The starting design was a nanobody lying against a histidine kinase from Betaproteobacteria, or possibly a single domain of that protein.

Target sequence: MAIGFYCNREVVITEPGTNVLEAAQLMRQYHVGTLVVAEKVDGIVRPKGIVTDRDLVLGVMAADLKPDTILVSDIMPDSLYTVRDEESVSETMRIMRSHGVRRILVVDWQGGLQGIVSVDDLIALLTEEMQELAKLIAREQERERATRK

Starting nanobody: DVQLVESGGGLVQPGGSLRLSCAYSGSIDRLASSDWYRQAPGKERELVAGIEVSIDGGADSTNYADSVKGRFTISRDSAKNTVYLQMNSLKPEDTAVYYCNALVRAKSAKILYWGQGTQVTVSS

Backbone model:
Amino acid sequence: MAIGFYCNREVVITEPGTNVLEAAQLMRQYHVGTLVVAEKVDGIVRPKGIVTDRDLVLGVMAADLKPDTILVSDIMPDSLYTVRDEESVSETMRIMRSHGVRRILVVDWQGGLQGIVSVDDLIALLTEEMQELAKLIAREQERERATRK
Amino acid sequence: DVQLVESGGGLVQPGGSLRLSCAYSGSIDRLASSDWYRQAPGKERELVAGIEVSIDGGADSTNYADSVKGRFTISRDSAKNTVYLQMNSLKPEDTAVYYCNALVRAKSAKILYWGQGTQVTVSS
Repeated sequence: MAIGFYCNREVVITEPGTNVLEAAQLMRQYHVGTLVVAEKVDGIVRPKGIVTDRDLVLGVMAADLKPDTILVSDIMPDSLYTVRDEESVSETMRIMRSHGVRRILVVDWQGGLQGIVSVDDLIALLTEEMQELAKLIAREQERERATRK
Repeated sequence: DVQLVESGGGLVQPGGSLRLSCAYSGSIDRLASSDWYRQAPGKERELVAGIEVSIDGGADSTNYADSVKGRFTISRDSAKNTVYLQMNSLKPEDTAVYYCNALVRAKSAKILYWGQGTQVTVSS
């Protein structure tokens, strides 16, 4: 199963020069815990970073800094983790585990942003798959009983 | 929230034409850009055409992949909240699932939306 098929394709994008107060307001307005810092170059939306509500808490509030004086680029993590849209769900989970991230960006072969995947998205997907297996087992048992003689 | 719905795909003979539509549920007046991509079986997703909306009211900027220049035209109709891809002189190698996206302005942010895709098949 290719991760690009299951990723969240609605992504809130901001710029490095957005201050943290605006970032928090965007998170509140659009009901998201994550903003992607990206720019469009030659027709391609290229991600540069991710900032989360936890980054705002730890990088600004916990440091007793004024949010309107701090830019997203000042606090966002140095590392950006991505997977290709054709990558499997299993490999995506392995990559997320190996880097200790709860969210990962999905990109195409040119590095163009396709979407975002969270641990919550993966749990929901795996729960659906487990339920389909339970239905398969119930159907197999039903058929076995119907053919007994 | 903005939803993107592609339509206009289908089966067409080589040399034929199709017009794909990418309809937005929100106001297209805030559109920053929209792009059409395609992905053929076993191939990488590729950019086909893009439109950039001028901030200061000037003409929109368009670009095209070399493989479709002169055959495909991207345009928009703000009154209908729709971006179009007019595909002429279709070839079998144009067979793919076509996806649209939109980058929509929202205060100091932009929101990226992707459609679900529409199948285009060019076959005799």

Residues are numbered sequentially along each chain, not by an antibody scheme. All structures and outcomes here came from computation, and none was measured in an experiment.

The binder's CDR3 loop ran alongside a target strand, with Lys110 and Leu112 making backbone hydrogen bonds to the target's Ile13 and Val11. Its Ala106, Ala109 and Ile111 rested against a target helix carrying Leu26 and Tyr30. Ser33 and Asp35 of CDR1 and Glu52 of CDR2 surrounded the target's Lys40, while framework residues Tyr37, Glu44, Arg45 and Trp114 extended the interface.

## Candidate 1

With Ser34Lys, Leu103Phe and Ser108Gly, the modelled interface deteriorated sharply. No reliable pose emerged. The binder's Ser108 had hydrogen-bonded to target Glu22, and Ser34 and Leu103 had grazed target Lys40, where added positive charge or bulk may have fitted poorly.

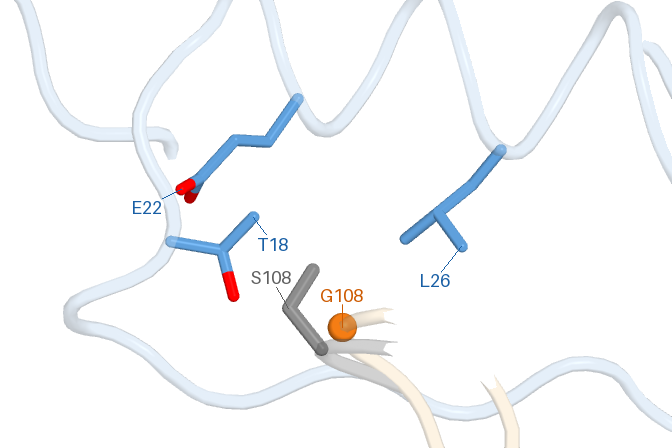
Ser108Gly is shown with the old side chain in gray, the new residue in orange, and target Thr18, Glu22 and Leu26 in blue. Here and below, any dashes link polar atoms that lie close in one sampled model; the text counts only contacts that most of the models share.

## Candidate 2

Ser33Ala, Glu52Gly and Ile111Arg also caused a large deterioration, leaving the binder's placement uncertain. The edits removed two polar partners of target Lys40 and put a charge where isoleucine had lain against target Tyr30. Any of these could have been responsible.

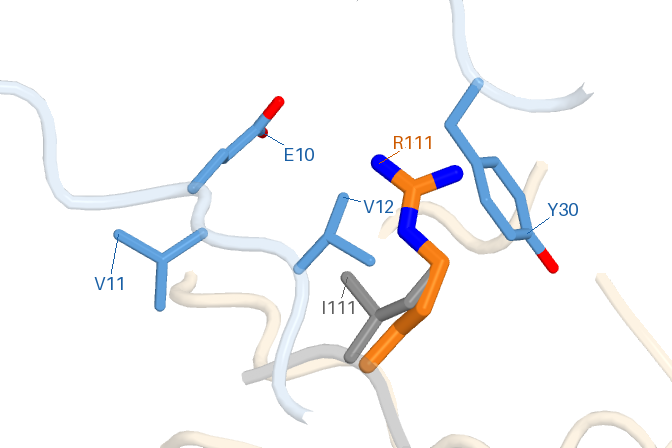
Ile111Arg is shown with target Glu10, Val11, Val12 and Tyr30.

## Candidate 3

Glu52Asp improved the modelled interface, and this candidate became the incumbent, the design on which further edits were made. Aspartate, one carbon shorter, kept both the packing and the salt bridge with target Lys40. Elsewhere, binder Glu44 gained contact with target Glu86, while binder Tyr37 and Arg45 lost hydrogen bonds. The shorter acid may have fitted the lysine better, but the contacts did not clearly explain the gain.

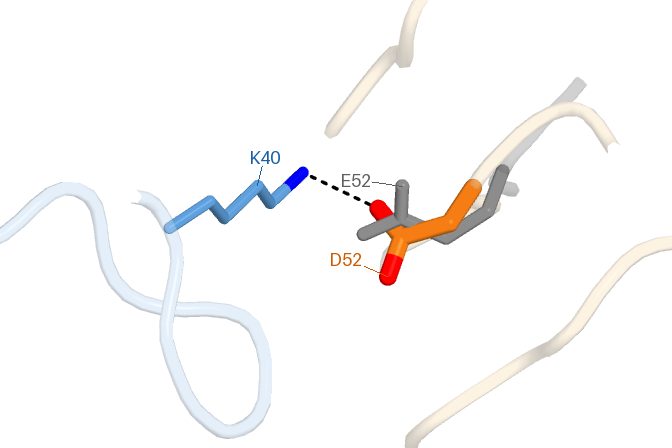
Glu52Asp is shown beside target Lys40.

## Candidate 4

The modelled interface deteriorated under Ile28Val, Asp52Glu and Ser108Gly. The restored glutamate only brushed target Lys40, without the salt bridge. Binder position 28 had no stable contact, and position 108 touched only lightly before and after, so undoing the previous edit was the likeliest cause.

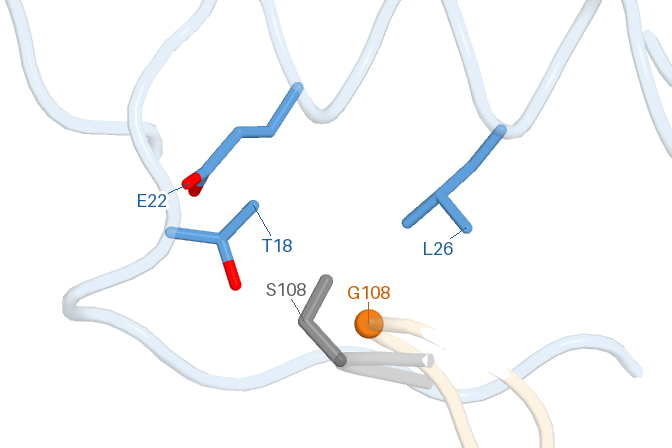
Ser108Gly appears with target Thr18, Glu22 and Leu26.

## Candidate 5

Ala109Gly left the modelled interface essentially unchanged and was not kept. Removing the methyl group loosened contact with target Leu26. Possibly in compensation, the backbone of binder Ser108 gained a hydrogen bond to target Thr14, and binder Ile111 settled against target Val12.

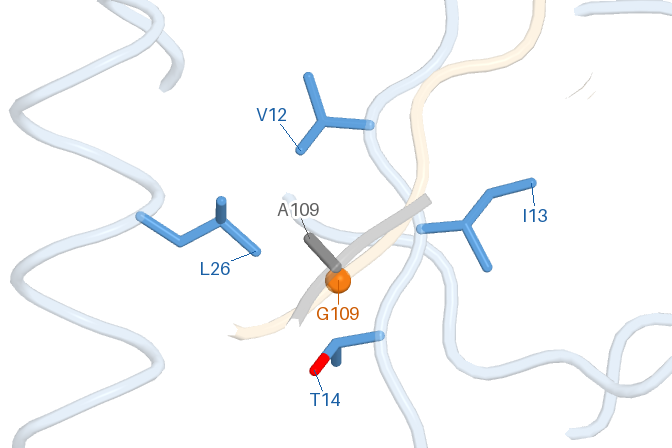
Ala109Gly is shown among target Val12, Ile13, Thr14 and Leu26.

## Candidate 6

Combining Leu103Val, Leu112Phe and Tyr113Trp made the modelled interface deteriorate severely, with no dependable pose. Binder Leu112 had paired with the backbone of target Val11, and Tyr113 had leaned on target Glu10. Bulkier side chains may have disturbed that strand pairing.

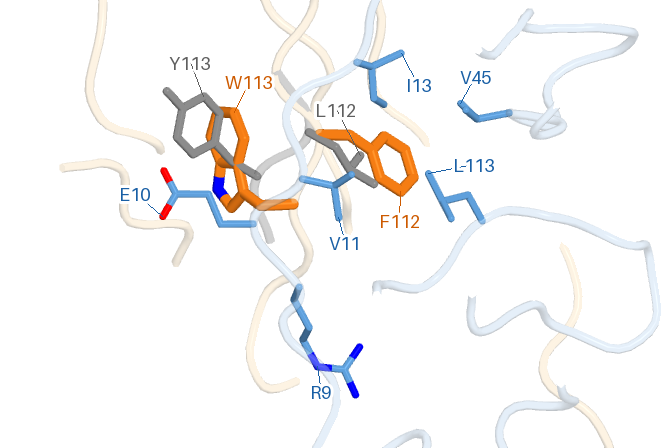
Leu112Phe and Tyr113Trp appear with target Arg9, Glu10, Val11, Ile13, Val45 and Leu113.

## Candidate 7

Ser33Thr, Lys107Tyr and Ser108Gly brought a steep deterioration. Threonine preserved serine's contacts with target Lys40, and position 108 still only skimmed the surface. The clearest change was at binder position 107, which lost its charge and traded a hydrogen bond to target Gln29 for packing, though that did not obviously account for so large a drop.

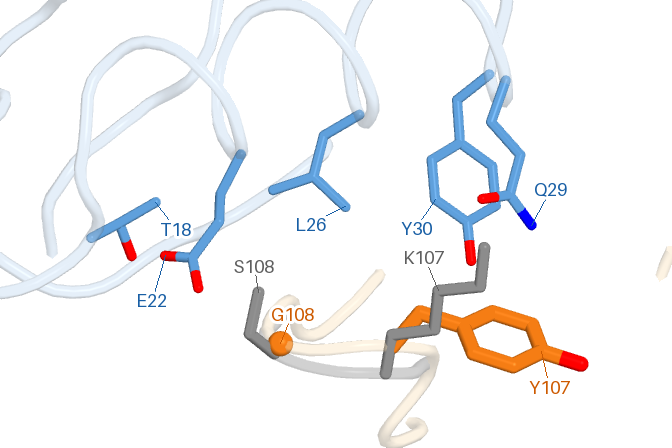
Ser108Gly and Lys107Tyr are shown with target Thr18, Glu22, Leu26, Gln29 and Tyr30.

## Candidate 8

After the single edit Leu103Tyr, the modelled interface deteriorated greatly. This CDR3 leucine had scarcely reached target Ile13 and Val45. Tyrosine pressed against both and against target Lys40, while binder Asp52 lost its packing on that lysine. The ring probably crowded the site, a reminder that more contact need not mean a better fit.

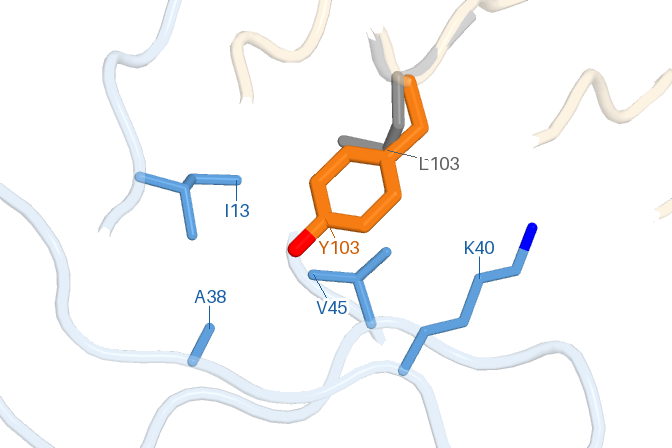
Leu103Tyr is shown among target Ile13, Ala38, Lys40 and Val45.

## Candidate 9

With Ile51Leu, Lys110Glu and Tyr113Lys, the modelled interface held about level, and the incumbent stayed. Binder position 110 kept its backbone bond to target Ile13 despite the charge reversal. The new Lys113 formed a salt bridge with target Glu10, and the framework hydrogen bonds of Tyr37 and Arg45 returned. Lost packing at binder Glu44 and Asp52 may have offset these gains.

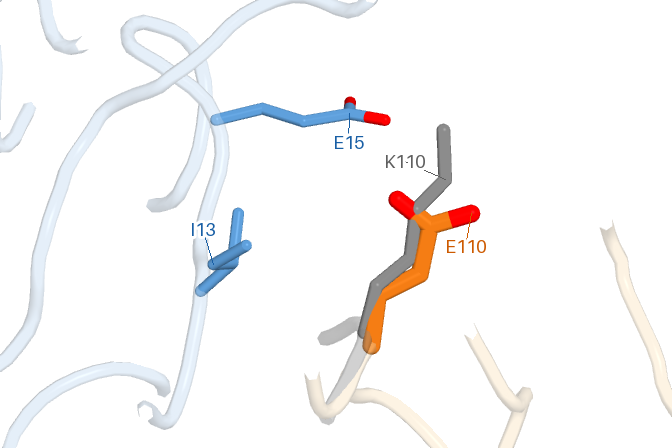
Lys110Glu appears beside target Ile13 and Glu15.

## Candidate 10

Together, Ser108Gly and Ala109Gly improved the modelled interface, and both were carried forward. The Gly108 backbone hydrogen-bonded to target Thr14 and binder Ile111 met target Val12, while packing on target Leu26 and Lys40 loosened.

Ala109Gly alone had been neutral, so Ser108Gly made the difference in this setting. Yet both new contacts had also appeared in candidate 5 and could not explain the gain by themselves. Perhaps adjacent glycines let the loop make them with less strain.

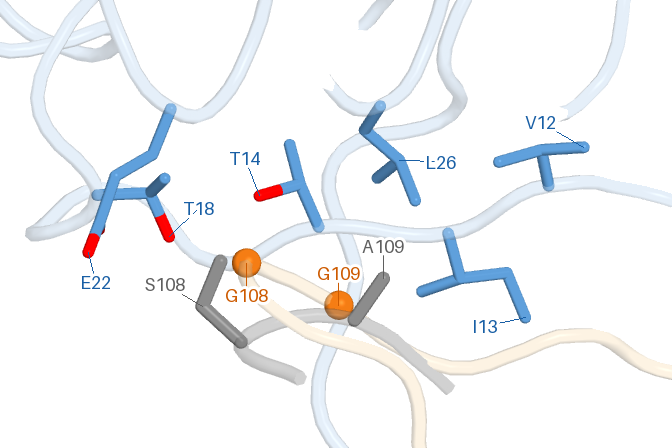
Ser108Gly and Ala109Gly are shown with target Val12, Ile13, Thr14, Thr18, Glu22 and Leu26.

## Candidate 11

Asp35Gln, Gly108Leu and Leu112Tyr led to a large deterioration, and the binder could not be placed with confidence. Neutral glutamine could not replace Asp35's salt bridge to target Lys40. The other edits added bulk where the binder's backbone had bonded to target Thr14 and Val11, so all three were plausible causes.

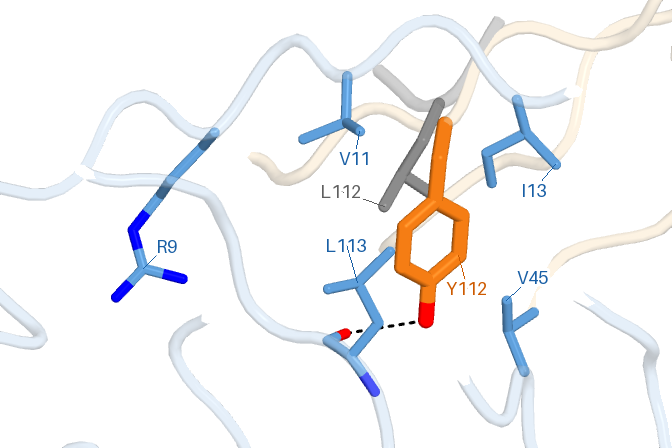
Leu112Tyr appears with target Arg9, Val11, Ile13, Val45 and Leu113.

## Candidate 12

Under Ile55Glu, Ala106Gly and Lys110Arg, the modelled interface deteriorated heavily. Binder Ile55 had made no lasting contact, Ala106 had rested on target Tyr30, and Lys110 had held target Ile13 by its backbone and Glu15 by a salt bridge. Without a trustworthy new pose, the cause remained unclear.

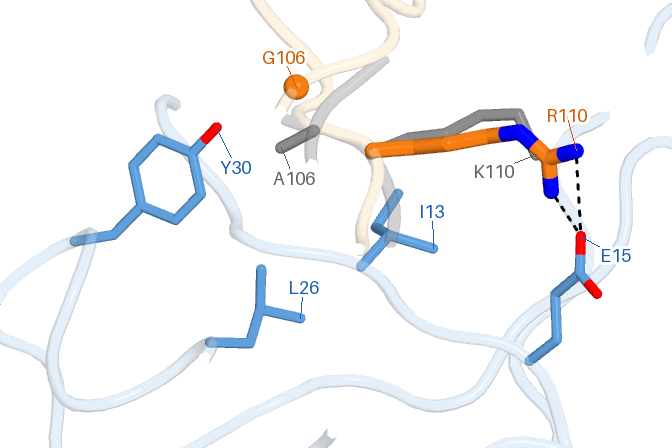
Lys110Arg and Ala106Gly are shown with target Ile13, Glu15, Leu26 and Tyr30.

## Candidate 13

Ile28Phe, Ala106Val and Gly108His improved the modelled interface, giving a new incumbent. Histidine kept the backbone bond to target Thr14 and reached the target helix, lying against Glu22 and hydrogen-bonding to Gln25. Val106 stayed on target Tyr30, and Phe28 made no stable contact. Binder Arg45 gained packing on target Arg9, while Ile111 left target Val12. Histidine's added contacts offered the simplest explanation, although no edit was tested alone.

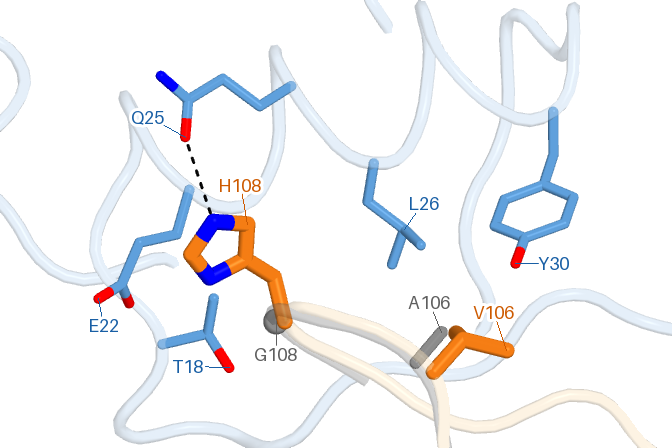
Gly108His and Ala106Val appear with target Thr18, Glu22, Gln25, Leu26 and Tyr30.

## Candidate 14

Pairing Asp35Arg with Leu112Ile made the modelled interface deteriorate sharply. Arginine found a hydrogen bond to the backbone of target Gly43, but put a positive charge where target Lys40 had had a salt bridge. Binder Ser33 also lost hold of that lysine. Ile112 kept the strand pairing while shifting from target Leu113 to Ile13, so charge repulsion seemed the likelier cause.

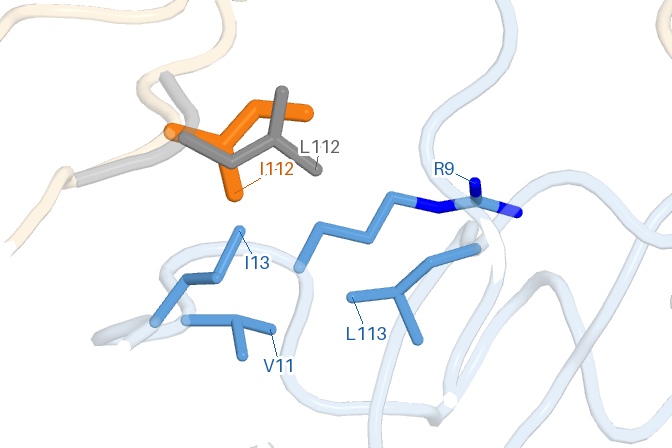
Leu112Ile is shown with target Arg9, Val11, Ile13 and Leu113.

## Candidate 15

Gly109Lys and Leu112Asn produced a severe deterioration and no credible pose. Glycine had sat close to target Ile13 and Leu26, and leucine against target Leu113. Charged or polar side chains probably suited these hydrophobic surroundings poorly.

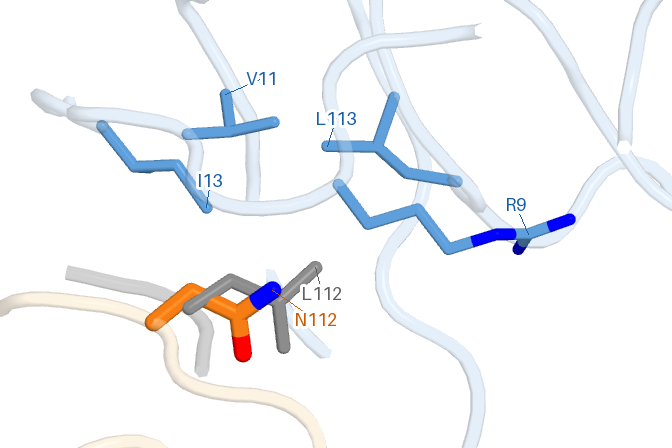
Leu112Asn, laid onto the earlier design's pose, is shown with target Arg9, Val11, Ile13 and Leu113.

## Candidate 16

Asp52Glu and Leu112Met made no appreciable difference to the modelled interface, so the incumbent stood. Glutamate touched target Lys40 without a salt bridge. Methionine kept the backbone bond to target Val11 and moved from target Leu113 onto Ile13 and Val45. The edits may each have been neutral, or may have cancelled out.

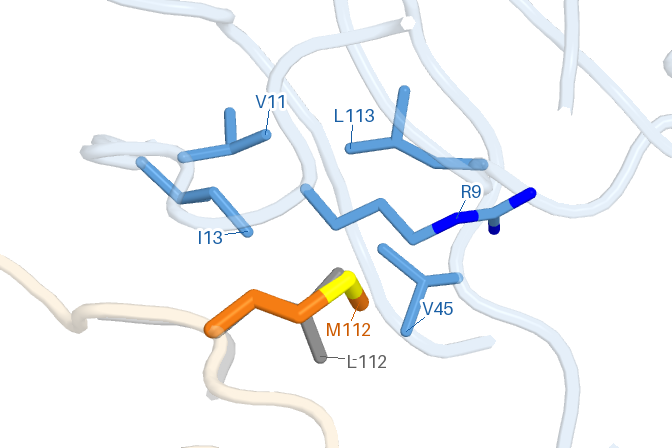
Leu112Met appears with target Arg9, Val11, Ile13, Val45 and Leu113.

## What the predictions favor

The best design was candidate 13, whose modelled interface was confidently predicted and greatly improved over the start. Its net edits were Ile28Phe, Glu52Asp, Ala106Val, Ser108His and Ala109Gly.

Final nanobody: DVQLVESGGGLVQPGGSLRLSCAYSGSFDRLASSDWYRQAPGKERELVAGIDVSIDGGADSTNYADSVKGRFTISRDSAKNTVYLQMNSLKPEDTAVYYCNALVRVKHGKILYWGQGTQVTVSS

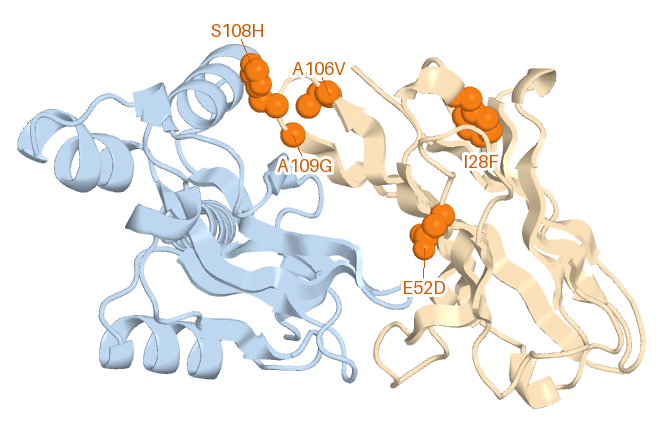
The whole final complex is shown with the target in pale blue, the binder in pale orange, and side chains that differ from the start as orange spheres.

The predictions favored a polar, acidic cradle for target Lys40, built from binder Ser33, Asp35 and preferably aspartate at 52. They also favored backbone pairing from binder positions 110 and 112 to target Ile13 and Val11, with a nonaromatic hydrophobic residue at 112: leucine, or perhaps methionine.

Toward the helix, the favored binder placed hydrophobic Val106 and Ile111 on target Tyr30, kept position 109 small, and used His108 to reach target Glu22 and Gln25. Its framework added a salt bridge from Glu44 to target Arg84 and packing from Trp114 on target Arg9 and Gln114.

The clearest thing to avoid was tyrosine at binder position 103. Combined edits also argued, less directly, against losing the negative charge at 35, putting lysine at 109, or placing an aromatic or polar side chain at 112.